The target is a DUF6371 domain-containing protein from a Rikenellaceae bacterium.

Target sequence: MEQTLGGDSTYRRWLCRTYGVKEARRIYIDYLIGGINDHVIFWQVDIKGRVRTGKIMAYDEATGKRRKDGASFDWVHAVMRREGILPEGWELTQCLYGEHLLPQRPTSRVAVVEAAKTAHVGAILMPWMVWVAVDSMSGLTAERLRPLKGRDVVLFPDEGKGYQMWSEKIASIAAEVGFSYRVSSFMEGREQGADIADLKKEAE

Starting nanobody, numbered sequentially along its chain: EVQLVESGGGLVQAGESLRLSCAASGSIASAKAMGWYRQPPGKQREGVAAILKSGYTEYAESVKGRFAISKANAKNTVYLQMNSLRPEDTAVYYCKVLLNGRLYWGQGTQVTVSS

Backbone model:
Amino acid sequence: MEQTLGGDSTYRRWLCRTYGVKEARRIYIDYLIGGINDHVIFWQVDIKGRVRTGKIMAYDEATGKRRKDGASFDWVHAVMRREGILPEGWELTQCLYGEHLLPQRPTSRVAVVEAAKTAHVGAILMPWMVWVAVDSMSGLTAERLRPLKGRDVVLFPDEGKGYQMWSEKIASIAAEVGFSYRVSSFMEGREQGADIADLKKEAE
Amino acid sequence: EVQLVESGGGLVQAGESLRLSCAASGSIASAKAMGWYRQPPGKQREGVAAILKSGYTEYAESVKGRFAISKANAKNTVYLQMNSLRPEDTAVYYCKVLLNGRLYWGQGTQVTVSS
């Protein structure tokens, strides 16, 4: 992890161009963002500071959209497994992206999103909240959200199917883990001209 | 390319109200997000309030219930209504707008709250 920190990538250059160098630097430091071979690494670091894995991604520098080719996505643990460098007995245990930030701001409201990029944009625009991402389609689970116990949580699912699925699942998860929540909408920068749906619905 | 000009700041006593305006030189109807930020004397800039294109709003805990963010697309203006002002609200207030893939901000307006 440490050797990749702050490494250049198309994502880093896009973030700097779009939001300015000061905001981009803060996000890179806070989220421990890595880079290698023009790929960005979104490291999953848990509440105790342990590195669980990292999501390796390539972005288009001009548009900020994820690149579509087959070399644009991988996992650090998958690379290490293929290269035979994982310790014996190592088991994958993923955590929230940005989970390591939770102990630093224990009374701040927590925003939960699907993707790391969305978390970064949120942290730039609403820096008074702690932004975390589940970073997978099936990542909204009681186990993944365990660190949110006792927090005040706002969920910003992706529009459409993601919103419906999260709205249906969150009540039982919040009851099991023990946090207050509401579900809202946040527009990602992926679709120009699209409107953010205002979804202040009965998710309390 | 878009210029933002904040206005409405000034000196007031604790408990009074002020309304800040942020006038944009071009349309903000397509802006994805807008917000108010402040820099207290000798401190780092901090977030105050944000409004999304959809009208969804969020507030820093320290101002919730006292401040209200709004926008008037027809006037290309973002507002911050600040009620029940406290000396701790003393700061330079800045607006920021995320528009056309870029973040814009203005020079700020001074708000001073005396006890």

All structures and binding effects described here are computed, and none has been measured.

## Mutant 1: G101L

G101L is predicted to make the starting nanobody bind the target far worse. The binder's Gly101, in CDR3, only grazes the target's Thr18, and with leucine there the complex has no reliable pose. The loop may need glycine's backbone freedom or lack room for a side chain. The starting design remains the incumbent, the best design so far.

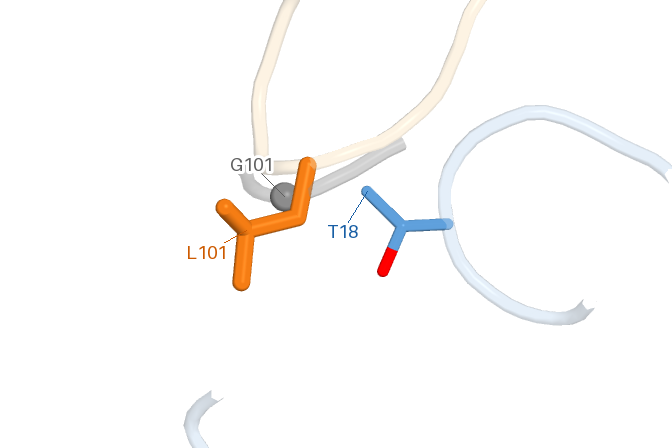
G101L near the target's Thr18, with the old side chain in gray, the new one in orange and target residues in blue. Dashes in these pictures mark polar contacts in a single prediction; the text counts only contacts that most of the models share.

## Mutant 2: Y56R

When Y56R is applied, predicted binding weakens sharply. The binder's Tyr56, in CDR2, rests against the target's Phe156 and Ser184, while the arginine mutant cannot be placed with confidence. A flexible, positive side chain is probably a poor substitute for a ring here, particularly with the target's Arg182 nearby. Tyr56 stays.

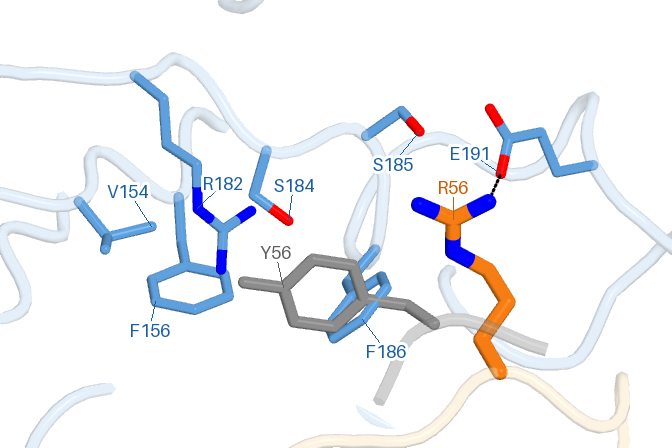
Y56R with the target's Val154, Phe156, Arg182 and Ser184.

## Mutant 3: L52R

When L52R is introduced into the incumbent, modelled binding declines steeply. The binder's Leu52, also in CDR2, nestles against the target's Met126 and Phe186. Arginine yields no dependable pose, plausibly because burying a charge among these nonpolar side chains costs hydration without supplying a partner. The change is dropped.

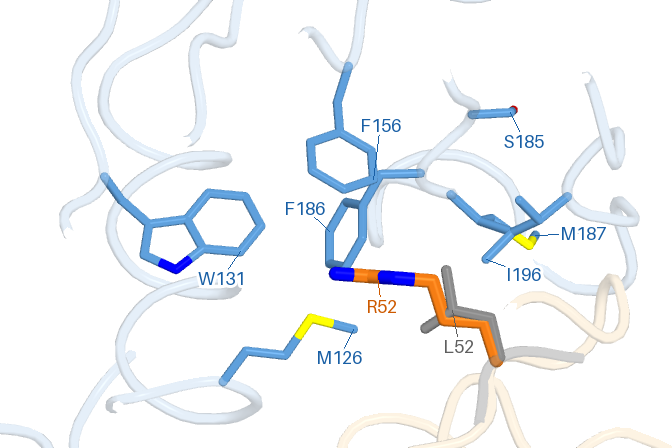
L52R, laid onto the earlier design's pose, with the target's Met126 and Phe186.

## Mutant 4: S54N

The S54N mutant's predicted affinity sinks far below the incumbent's. The binder's Ser54, in CDR2, has no consistent contact with the target in this design, yet asparagine leaves the docking uncertain. The contacts do not explain the loss, and serine is retained.

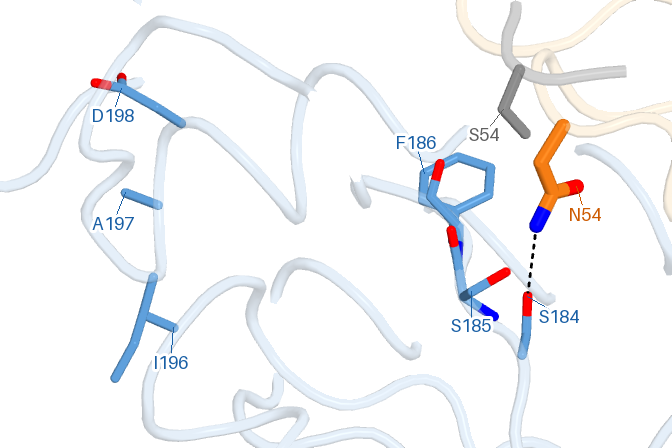
S54N near the target's Ser184, Ser185 and Phe186.

## Mutant 5: A50R

A50R is expected to make the nanobody bind much worse. The methyl group of the binder's Ala50, in CDR2, fits against the target's Met126 and Trp128, and no convincing arrangement emerges with arginine. A close, nonpolar fit probably tolerates neither the bulk nor the charge, though this mutant cannot separate the two. The incumbent is unchanged.

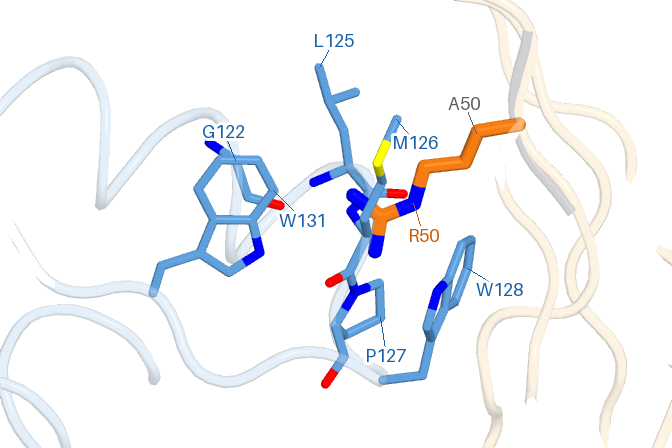
A50R, laid onto the earlier design's pose, with the target's Leu125, Met126 and Trp128.

## Mutant 6: A33F

With A33F applied, the computed interaction strengthens. The binder's Ala33, in CDR1, hardly reaches the target's Leu125, whereas phenylalanine lies against both Leu125 and Met126. The ring seems to cover hydrophobic surface that alanine leaves unused.

The pose also moves. The binder's Leu103 gains contact with Leu125, while its Ala60 loses packing against the target's Trp128 and its Leu98 against the target's Tyr19. The predicted gain is thus the net result of a rearrangement. A33F becomes the incumbent.

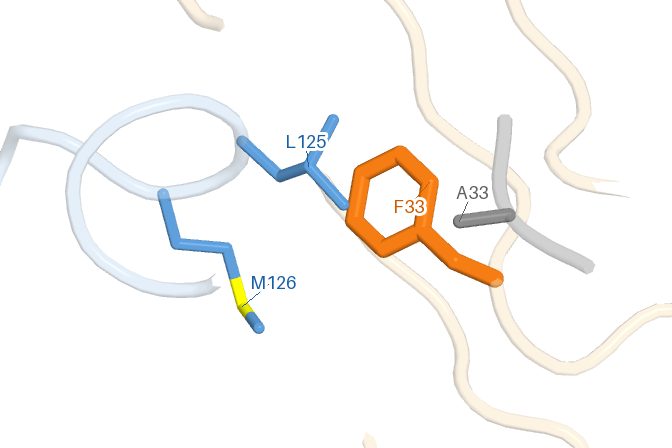
A33F with the target's Leu125 and Met126.

## Mutant 7: E58V

Once E58V enters the incumbent, predicted binding falls heavily. The binder's Glu58, in CDR2, forms a salt bridge with the target's Arg109 and lies against that residue, Met126, Trp128 and Met129. Valine keeps the contacts with the methionines and tryptophan but loses Arg109 altogether. This suggests that nonpolar packing cannot make up for the missing charge pair. The change is discarded.

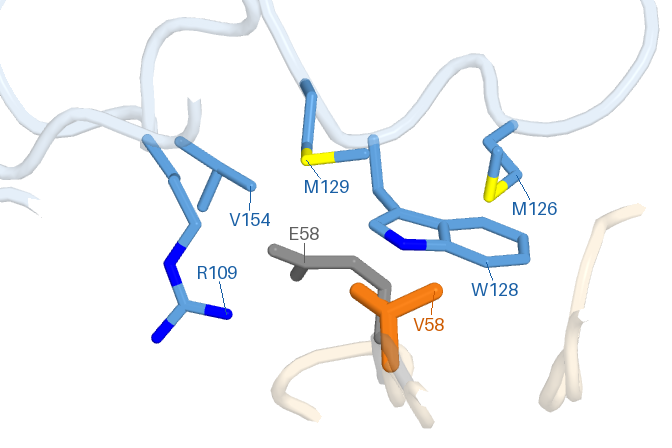
E58V with the target's Arg109, Met126, Trp128 and Met129.

## Mutant 8: E58D

The E58D mutant's modelled affinity rises above the incumbent's. Aspartate preserves the salt bridge to the target's Arg109 and the contact with Trp128, but gives up glutamate's packing against Met126 and Met129.

Read alongside valine, this points to negative charge as the important feature at binder position 58. The shorter acid may form the same ion pair with less flexibility to lose, although the contacts alone do not show why it is preferred. The incumbent is now A33F/E58D.

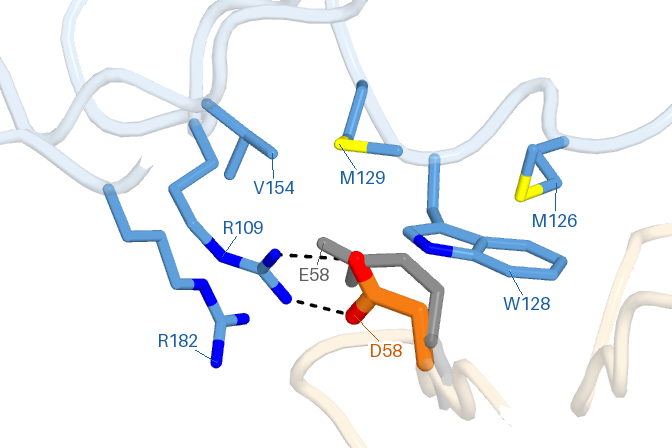
E58D with the target's Arg109, Met126, Trp128 and Met129.

## Mutant 9: L98Q

L98Q is predicted to make the nanobody bind better. In the incumbent, the binder's Leu98, in CDR3, only brushes the target's Tyr19 and Leu125. Glutamine forms a hydrogen bond to Tyr19, and elsewhere the backbone of the binder's Tyr59 gains one to the target's Arg109. An amide that can pair with tyrosine's hydroxyl plausibly does more here than a loosely packed leucine. The change is carried forward, giving A33F/E58D/L98Q.

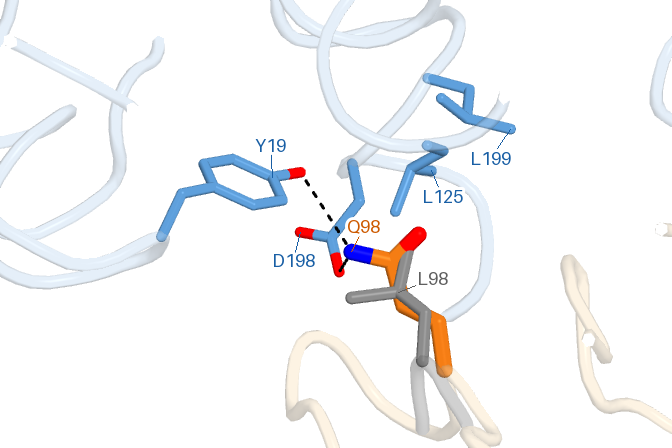
L98Q with the target's Tyr19 and Leu125.

## Mutant 10: L103T

When L103T is applied, binding is expected to persist about unchanged. The binder's Leu103, in CDR3, leans on the target's Tyr19, while threonine instead hydrogen-bonds to the backbone of the target's Thr18. Meanwhile the binder's Gln98 loses its bond to Tyr19 and settles against the target's Leu125. The gains and losses appear to cancel, so a new hydrogen bond has to be weighed against what it displaces. The incumbent keeps Leu103.

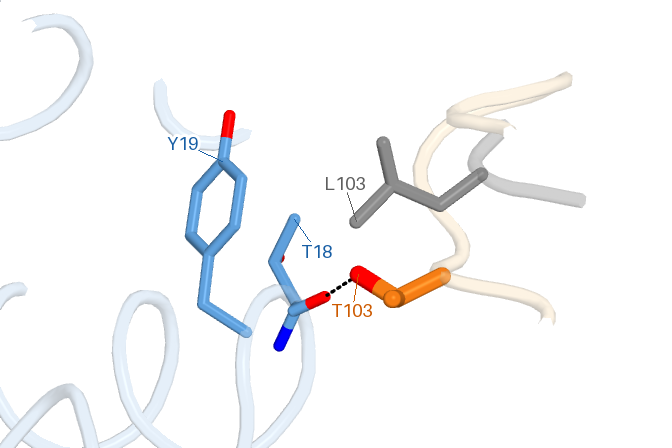
L103T with the target's Thr18 and Tyr19.

## Mutant 11: N100G

With N100G introduced into the incumbent, computed binding holds roughly steady. Neither asparagine nor glycine at this CDR3 position of the binder makes lasting contact with the target, so removing the side chain presumably costs the interface little. With no clear gain, Asn100 stays.

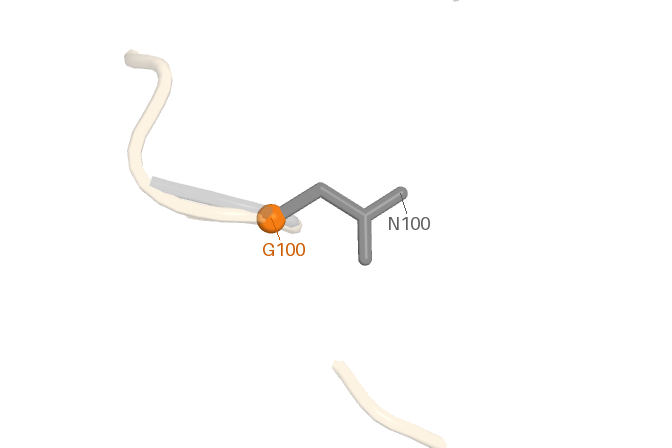
N100G, with the old binder laid onto the new pose and no target residue close enough to draw.

## Mutant 12: Y56F

The Y56F mutant's predicted affinity stays about level with the incumbent's. By this stage the binder's Tyr56 sits against the target's Val154, Phe156, Arg182 and Ser184, and hydrogen-bonds to Arg182. Phenylalanine retains the packing on Val154, Phe156 and Arg182 but loses the hydrogen bond and Ser184. The pose shifts, and the backbone bond from the binder's Tyr59 to the target's Arg109 also disappears.

Since these losses matter so little, the ring probably contributes more than the hydroxyl. The change is not adopted.

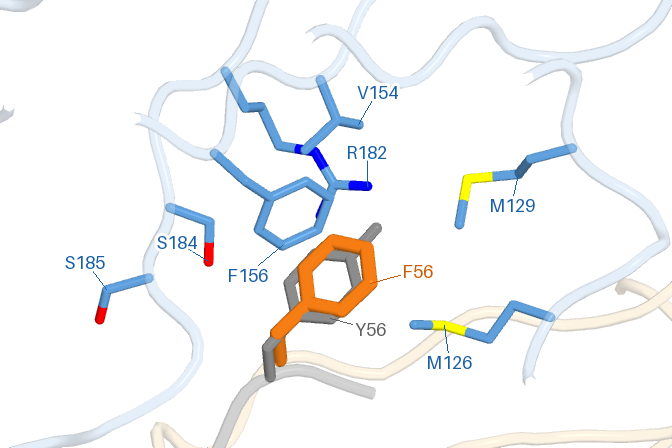
Y56F with the target's Val154, Phe156, Arg182 and Ser184.

## Mutant 13: Y56M

Y56M makes the nanobody a worse binder in the predictions. Methionine holds on to the target's Phe156 but loses tyrosine's contacts with Val154, Arg182 and Ser184, including the hydrogen bond. Taken with the phenylalanine and arginine mutants, this suggests that the site calls for a broad, flat ring, which a flexible chain cannot replace even when it is hydrophobic. The incumbent keeps Tyr56.

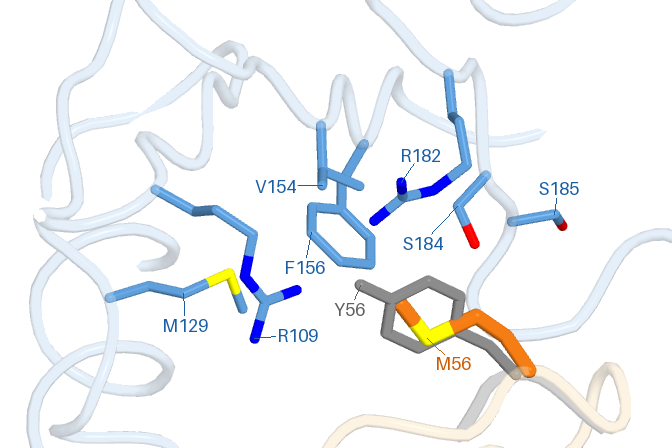
Y56M with the target's Val154, Phe156, Arg182 and Ser184.

## Mutant 14: S54P

Applying S54P should weaken modelled binding greatly. In the incumbent, the binder's Ser54 touches the target's Ser185 and hydrogen-bonds to its backbone. Proline still touches Ser185 but cannot donate a hydrogen bond. The pose shifts, and the binder's Lys32 comes away from the target's Met187.

Asparagine also fared badly here, before serine had a steady bond to lose, so that bond is unlikely to be the whole explanation. This part of CDR2 may need a small residue that leaves its shape undisturbed. Ser54 stays.

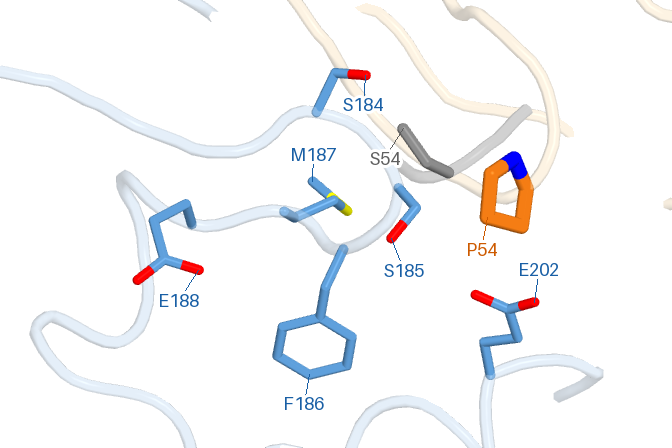
S54P with the target's Ser185, Phe186 and Met187.

## Mutant 15: L99K

When L99K is introduced, predicted binding remains about the same. Neither leucine nor lysine at this CDR3 position of the binder engages the target consistently. Elsewhere, the binder's Leu52 picks up the target's Phe156, and its Tyr59 loses the backbone bond to the target's Arg109. The new charge is probably tolerated because it lies outside the interface. The incumbent stands.

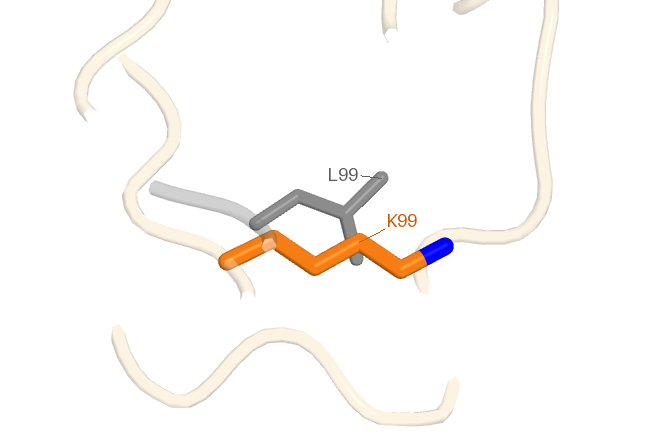
L99K, with no target residue close enough to draw.

## The resulting design

The best design overall is A33F/E58D/L98Q, which has a confidently modelled interface and is predicted to bind far better than the starting nanobody.

Final sequence: EVQLVESGGGLVQAGESLRLSCAASGSIASAKFMGWYRQPPGKQREGVAAILKSGYTDYAESVKGRFAISKANAKNTVYLQMNSLRPEDTAVYYCKVQLNGRLYWGQGTQVTVSS

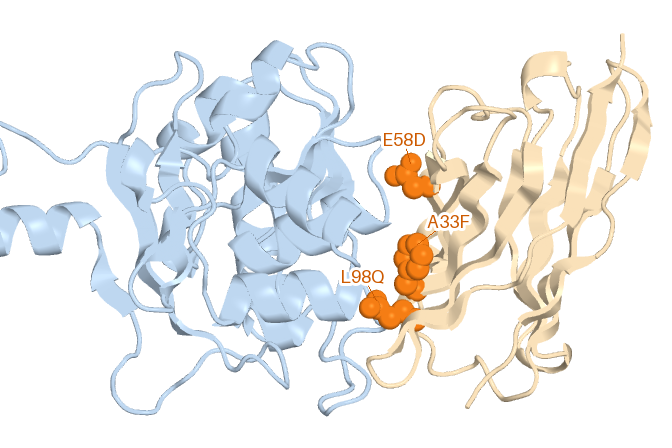
The whole final complex, with the target in pale blue, the binder in pale orange and the side chains changed from the start as orange spheres.

## What this target wants from a binder

The predictions favor nonpolar side chains sized to fit the patch formed by the target's Leu125, Met126, Trp128 and Phe186. On the binder, that means a large ring at position 33, a small alanine at 50 and leucine at 52. They also favor an aromatic ring at binder position 56, against the target's Val154, Phe156 and Arg182, where tyrosine and phenylalanine serve about equally.

Among the polar contacts, they favor an acid at binder position 58 to pair with the target's Arg109, with aspartate ahead of glutamate. Serine suits position 54, beside the backbone of the target's Ser185, and glutamine suits position 98, beside the target's Tyr19. The final model also has the binder's Tyr37 hydrogen-bonded to the backbone of Leu125, its Tyr59 backbone bonded to Arg109 and Trp128, and its Glu61 paired with Arg109, though none of these binder positions was varied.

The predictions argue against arginine at binder positions 50, 52 or 56, methionine at 56, valine at 58, asparagine or proline at 54, and leucine in place of Gly101. Positions 99, 100 and 103 tolerate the changes tried but gain nothing clear from them.